# Designing a nanobody against a redox-active protein from Verrucomicrobiota

Target sequence: MKTHAQSVFRRAPERLNCAQAVLDAYQAVTGRHVAPVADFEPLGGGRAPGGECGALHAACLAAPASAATIRASFAAHAGSTLCRPLKQELRFPCTECVELAADLLTQTGDVSPSSITVSS

Starting nanobody, numbered sequentially along the chain: EVQLLESGGGLVQPGGSLRLSCAASGRTDIIKDMGWFRQAPGKGREFVATIIWYTGRTYYGDSVKGRFTISRDNSKNTAYLQMNSLRAEDTAVYYCAAPSRYPIELDPEENYDYWGQGTQVTVSS

Co-folded model of the target and the binder:
């Protein structure tokens, strides 16, 4: 998952932002469809709700049952869940945010098609 | 593809200090954190401490908080465990460990893929 996300994050031809890269990797690896990748464009660049890291926010939307665990673990590694503190104070780069979010997402048990929960 | 080598174990009196080192070699670019576990005779592996490689953030097991300090030297790909105020119950084989990815939880041993051979620490009068 992280290798795919890294290959599309800001790299031609896809040039996806951090949120799009995480979603694209999740859908490619698992075969699950959460949303069109284009729909996640507004979540990058600090524009996610509350200023959350876009890579983190995408992972939480892809695995909503694990979102609290993903957020807690993300903060434990990076020092914050918020884009502005990560970039300005903690100097945790967007490339590491994408890798961290992808790694956490692979460990939630949602990466197999047989693990897909049917929404009611 | 990552090799971990512990050093610095030995025999020490109660209340004494010891410093362990864990040097990483091979594919060190994939290291996301480096931690220590210990195993006393007849017991399972216990989480001791870890340091997040990129940020330097540190986490400790409850039994060692305030006595042990983990640190790193990125230029040498080495983590250090400073053990102070040692007690008889700290007697164990200490293992250095590293994951192949950012672990969702820092303390379960199953989240760590690379292990050193261990170094013996014995606290005895």

Nothing here was measured: all structures and binding effects are computational predictions.

## CDR3 and CDR2 against the target's helices

How does a mutant with asparagine in place of Tyr102 and isoleucine in place of Leu106 compare with the starting nanobody, our template?

Prediction: It falls far short, and has no reliable docked structure. In the template, Tyr102 of CDR3 rests against the target's His77, Glu99, Leu100 and Asp103 and hydrogen bonds to Glu96, while Leu106 only grazes His77. Asparagine is probably too small to cover that surface, though the two substitutions cannot be judged separately.

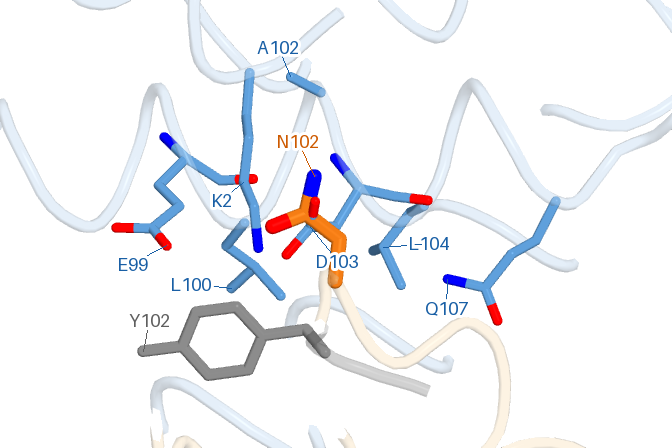
Asparagine at 102, laid onto the template's pose near the target's Glu99, Leu100 and Asp103, with the old side chain gray, the new one orange and target residues blue. Dashes in these pictures mark polar contacts in a single prediction; the discussion ignores those that don't recur across predictions.

Do serine in place of Asp29 and asparagine in place of Arg57 tighten or loosen the modelled complex?

Prediction: They loosen it. Position 29, in CDR1, has no lasting target contact with either residue. Arg57, in CDR2, hydrogen bonds to the backbone of the target's Ala76 and lies against Gly79, whereas the shorter asparagine scarcely reaches them. That lost reach is the likelier cause.

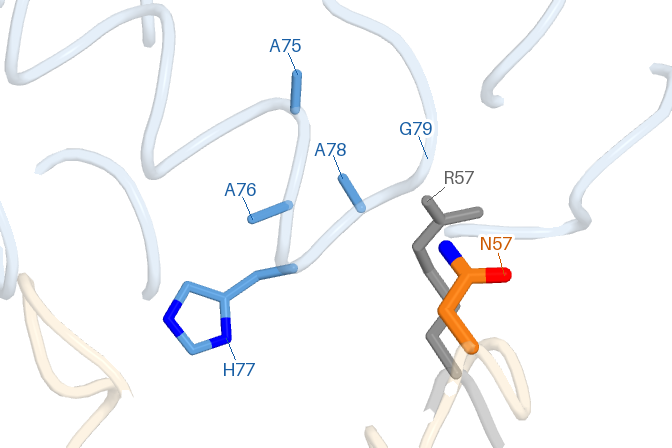
Asparagine in place of Arg57, with the target's Ala76 and Gly79.

Do aspartate in place of Tyr54 and alanine in place of Pro103 weaken the interaction?

Prediction: Yes, severely, leaving no dependable pose. Tyr54 of CDR2 lies against the target's Phe92, Pro93 and Glu96, and Pro103 of CDR3 touches His77 and hydrogen bonds to it through its backbone. Aspartate would bring negative charge near Glu96, and alanine would relax the loop. Either could be responsible.

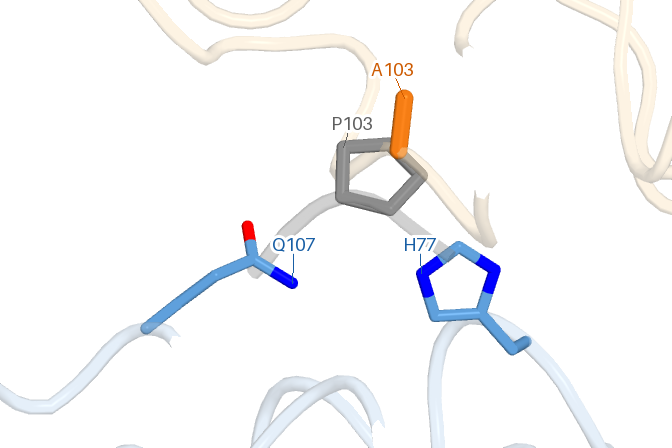
Alanine in place of Pro103, laid onto the template's pose beside the target's His77 and Gln107.

What does tryptophan in place of Tyr102 do to binding?

Prediction: It weakens binding. Tryptophan keeps tyrosine's packing partners and backbone hydrogen bonds and even reaches the target's Phe92, while the binder's Leu106 settles against His77. However, the hydrogen bond to the target's Glu96 disappears, which suggests that extra surface cannot replace a well-placed hydroxyl.

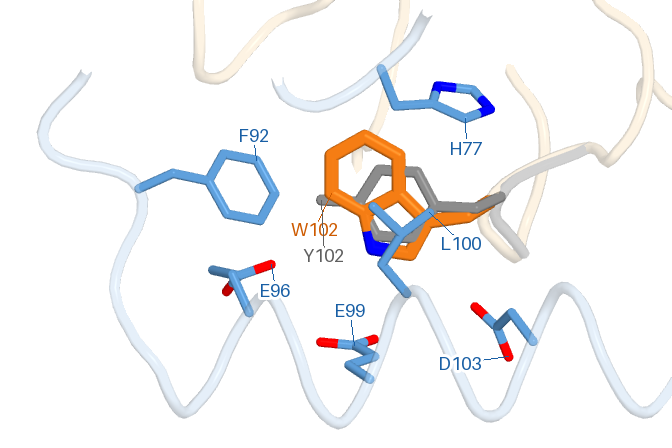
Tryptophan in place of Tyr102, among the target's His77, Phe92, Glu96 and Leu100.

Is there any binding penalty from serine in place of Thr55 and phenylalanine in place of Tyr102?

Prediction: Yes, there is a penalty. Serine keeps the hydrogen bond from CDR2 to the backbone of the target's His77 but, lacking threonine's methyl group, loses contact with Ala78 and Phe92. Phenylalanine packs as tyrosine does but cannot bond to the target's Glu96. This fits the tryptophan result, although both losses may contribute.

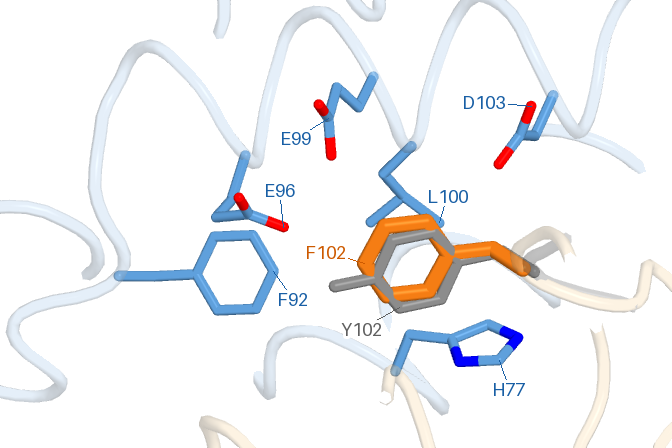
Phenylalanine in place of Tyr102, with the target's His77, Glu96 and Leu100.

How does a mutant with leucine in place of both Arg101 and Pro103 compare with the template?

Prediction: It outperforms the template. Leu101 still touches the target's Asp103 but gives up arginine's contact with Gln107. Leu103 keeps the backbone hydrogen bond to the target's His77 without proline's packing.

Elsewhere, the binder's Tyr54 leaves Pro93 and Glu96 and hydrogen bonds to the backbone of Leu90, and its Ile52 meets Ala76. Its Lys32 loses a salt bridge to Glu96 and approaches the target's like-charged Lys2. The gain may come from this resettling, and neither leucine can be credited alone. Both carry forward into the new template.

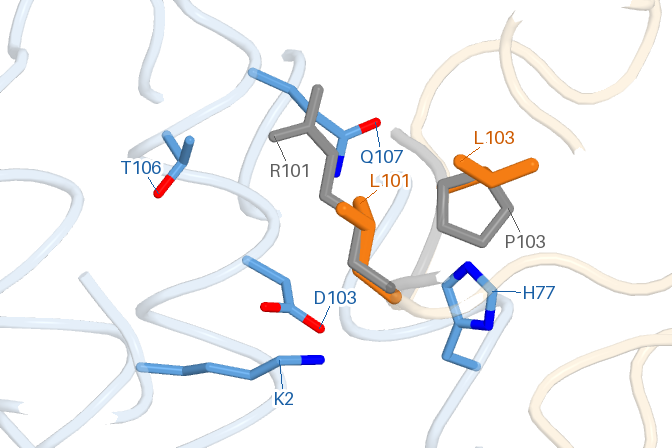
Leucines in place of Arg101 and Pro103, with the target's Lys2, His77, Asp103 and Gln107.

## CDR2 beside the target's Ala76 and Phe92

In the computational model, does leucine in place of Arg57 tighten or loosen the complex?

Prediction: It loosens it drastically, and no trustworthy pose emerges. In this template Arg57 merely leans on the target's Ala76, so its contacts hardly explain such a loss. Taken with the asparagine mutant, the result hints that this position needs a long, charged side chain.

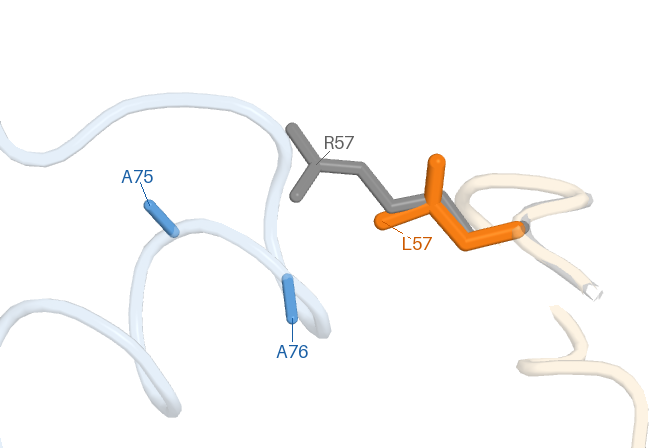
Leucine in place of Arg57, laid onto the template's pose by the target's Ala75 and Ala76.

Does histidine in place of Tyr54 weaken the interaction?

Prediction: Yes, greatly, and the binder no longer docks convincingly. Tyr54 now rests on the target's Phe92 and hydrogen bonds to the backbone of Leu90, Arg91 and Phe92. Histidine is aromatic and polar too, but probably too short to reach that backbone.

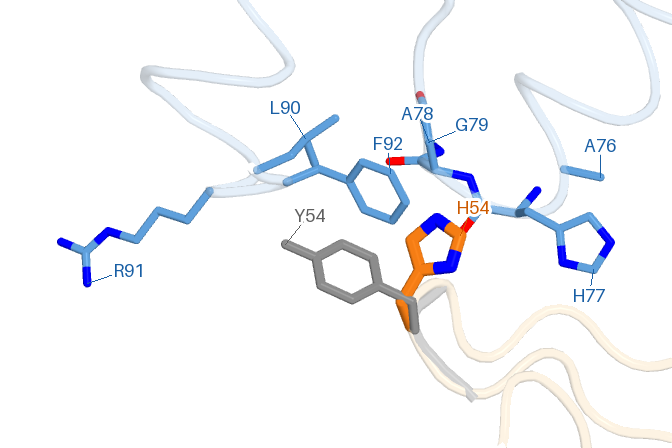
Histidine in place of Tyr54, laid onto the template's pose near the target's Leu90, Arg91 and Phe92.

## The flanks of CDR3 and the neighboring loops

What does serine in place of Glu105 do to binding?

Prediction: It weakens binding sharply, with no credible pose. Glu105 of CDR3 has no persistent target contact in the template, so the contacts do not explain this outcome.

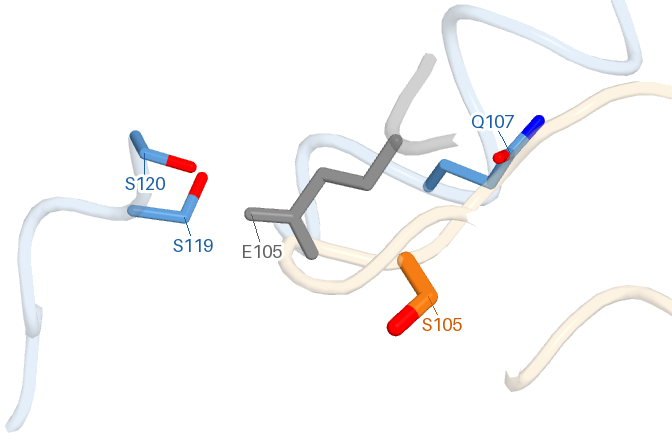
Serine in place of Glu105, laid onto the template's pose with the target's Gln107, Ser119 and Ser120.

Does threonine in place of Ser100 carry any binding penalty?

Prediction: Yes, it does. Both residues hydrogen bond to the target's Lys2 through their backbone. The binder's Lys32 even regains its salt bridge to Glu96 and moves away from Lys2, which Leu101 now touches. These apparently helpful changes leave the penalty unexplained, though a branched side chain might strain CDR3.

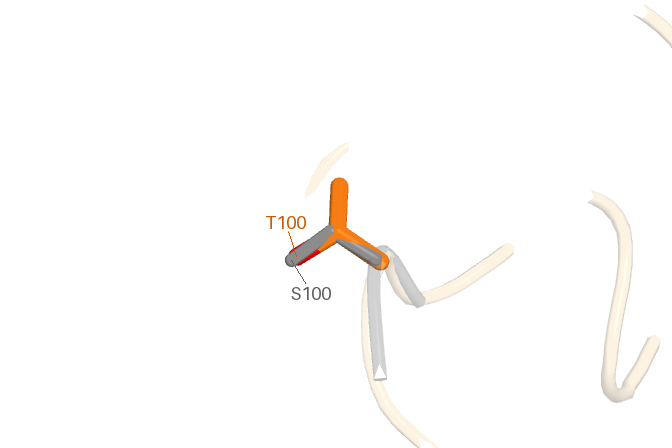
Threonine in place of Ser100, with no target residue close enough to be drawn.

How does a mutant with arginine in place of Lys32 and phenylalanine in place of Tyr54 compare with the template?

Prediction: It does far worse, and its placement on the target is uncertain. Lys32 of CDR1 forms a salt bridge with the target's Glu99, close to Lys2, and arginine keeps the charge in a bulkier form. Phenylalanine lacks the hydroxyl with which Tyr54 bonds to the target's backbone. That is a plausible cause, but arginine may share the blame.

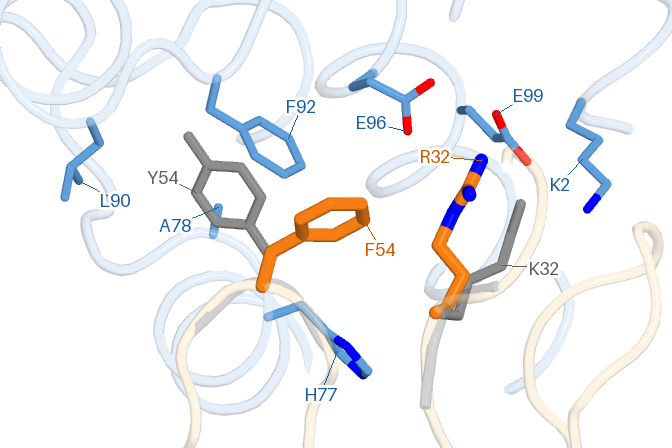
Phenylalanine at 54 and arginine at 32, laid onto the template's pose with the target's Lys2, Leu90, Phe92 and Glu99.

Does glutamine in place of Tyr54 tighten or loosen the modelled complex?

Prediction: It loosens it greatly, again without a reliable pose. Glutamine can form hydrogen bonds but has no ring to lay on the target's Phe92. Together, the substitutions at 54 suggest that the site needs tyrosine's ring, length and hydroxyl at once.

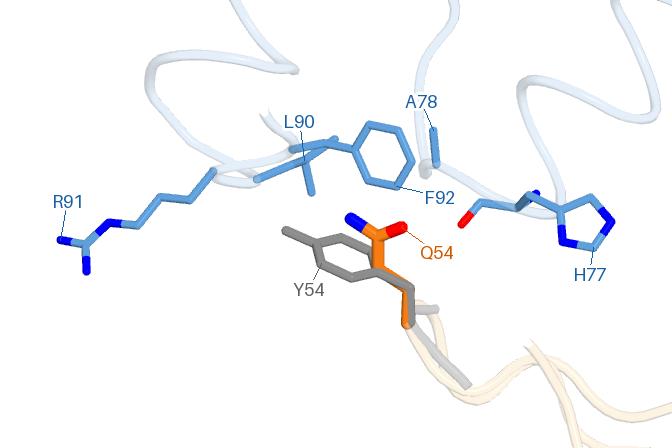
Glutamine in place of Tyr54, laid onto the template's pose near the target's Leu90, Arg91 and Phe92.

## CDR3 from position 103 to 107

Does tyrosine in place of Leu103 weaken the interaction?

Prediction: Yes, by a wide margin, and no convincing complex forms. Leu103 engages the target only through a backbone hydrogen bond to His77. Proline and leucine both allow that bond, so a large aromatic ring may crowd the loop out of position.

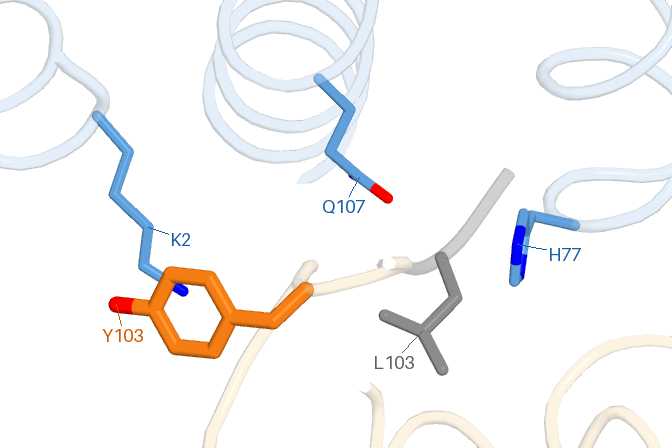
Tyrosine in place of Leu103, laid onto the template's pose with the target's Lys2, His77 and Gln107.

What does aspartate in place of Glu105 do to binding?

Prediction: It weakens binding severely, leaving the pose unresolved. Aspartate keeps the charge and is just one carbon shorter. Since serine also fares badly, length may matter here, although Glu105 has no stable target contact in the template to show why.

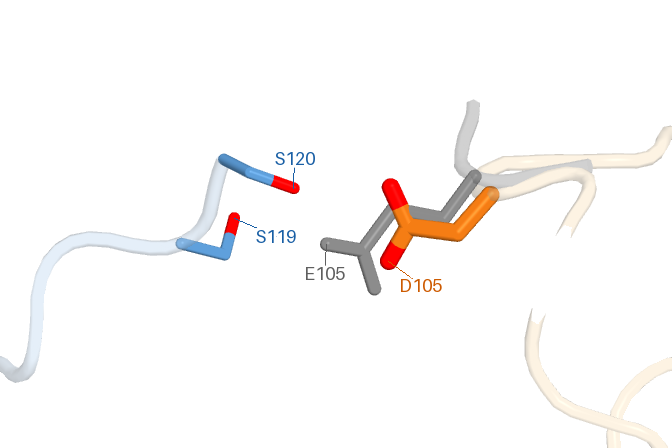
Aspartate in place of Glu105, laid onto the template's pose near the target's Ser119 and Ser120.

Is there any binding penalty from threonine in place of Asp107?

Prediction: None; binding improves. Asp107 makes no lasting contact, whereas threonine hydrogen bonds to Ser115 and packs against Ile116 in the target's C-terminal tail. Its hydroxyl and methyl group seem well matched to this polar and nonpolar pair. The binder's Tyr59 and framework residue Phe47 also gain contact with Ile116, while Ile52 exchanges Ala76 for Val118. Thr107 is carried forward.

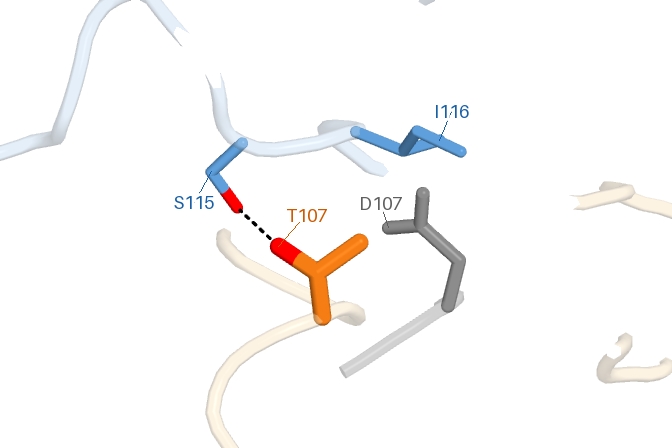
Threonine in place of Asp107, with the target's Ser115 and Ile116.

## What this target wants

The best design combines Leu101, Leu103 and Thr107. It is predicted to bind far better than the starting nanobody, with a confidently modelled interface.

Final sequence: EVQLLESGGGLVQPGGSLRLSCAASGRTDIIKDMGWFRQAPGKGREFVATIIWYTGRTYYGDSVKGRFTISRDNSKNTAYLQMNSLRAEDTAVYYCAAPSLYLIELTPEENYDYWGQGTQVTVSS

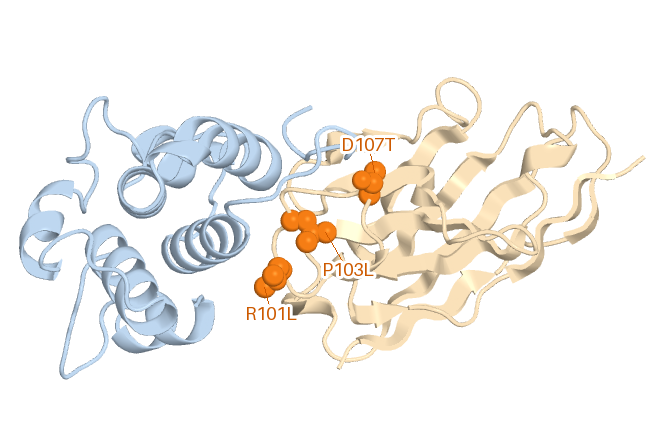
The whole final complex, with the target pale blue, the binder pale orange and side chains that differ from the start as orange spheres.

The predictions favor two tyrosine anchors on the binder. Tyr102 covers the target's His77 and Leu100 and bonds to Glu96, while Tyr54 rests on Phe92 and bonds to the backbone from Leu90 to Phe92. Around them, the models favor keeping the binder's Lys32, Thr55, Arg57 and Ser100, with leucines at 101 and 103, though some of these were only changed in pairs.

They also favor a CDR3 that holds the target's tail. In the final model, the binder's Ile104 and Leu106 pair backbone to backbone with Val118 and Ile116, Glu105 hydrogen bonds to Ser112 and Ser115, and Thr107 adds a small, uncharged side chain that both bonds and packs.

The computed results argue against replacing either tyrosine, even with another aromatic residue, and against shortening Arg57 or Glu105, branching at 100 or placing a bulky ring at 103.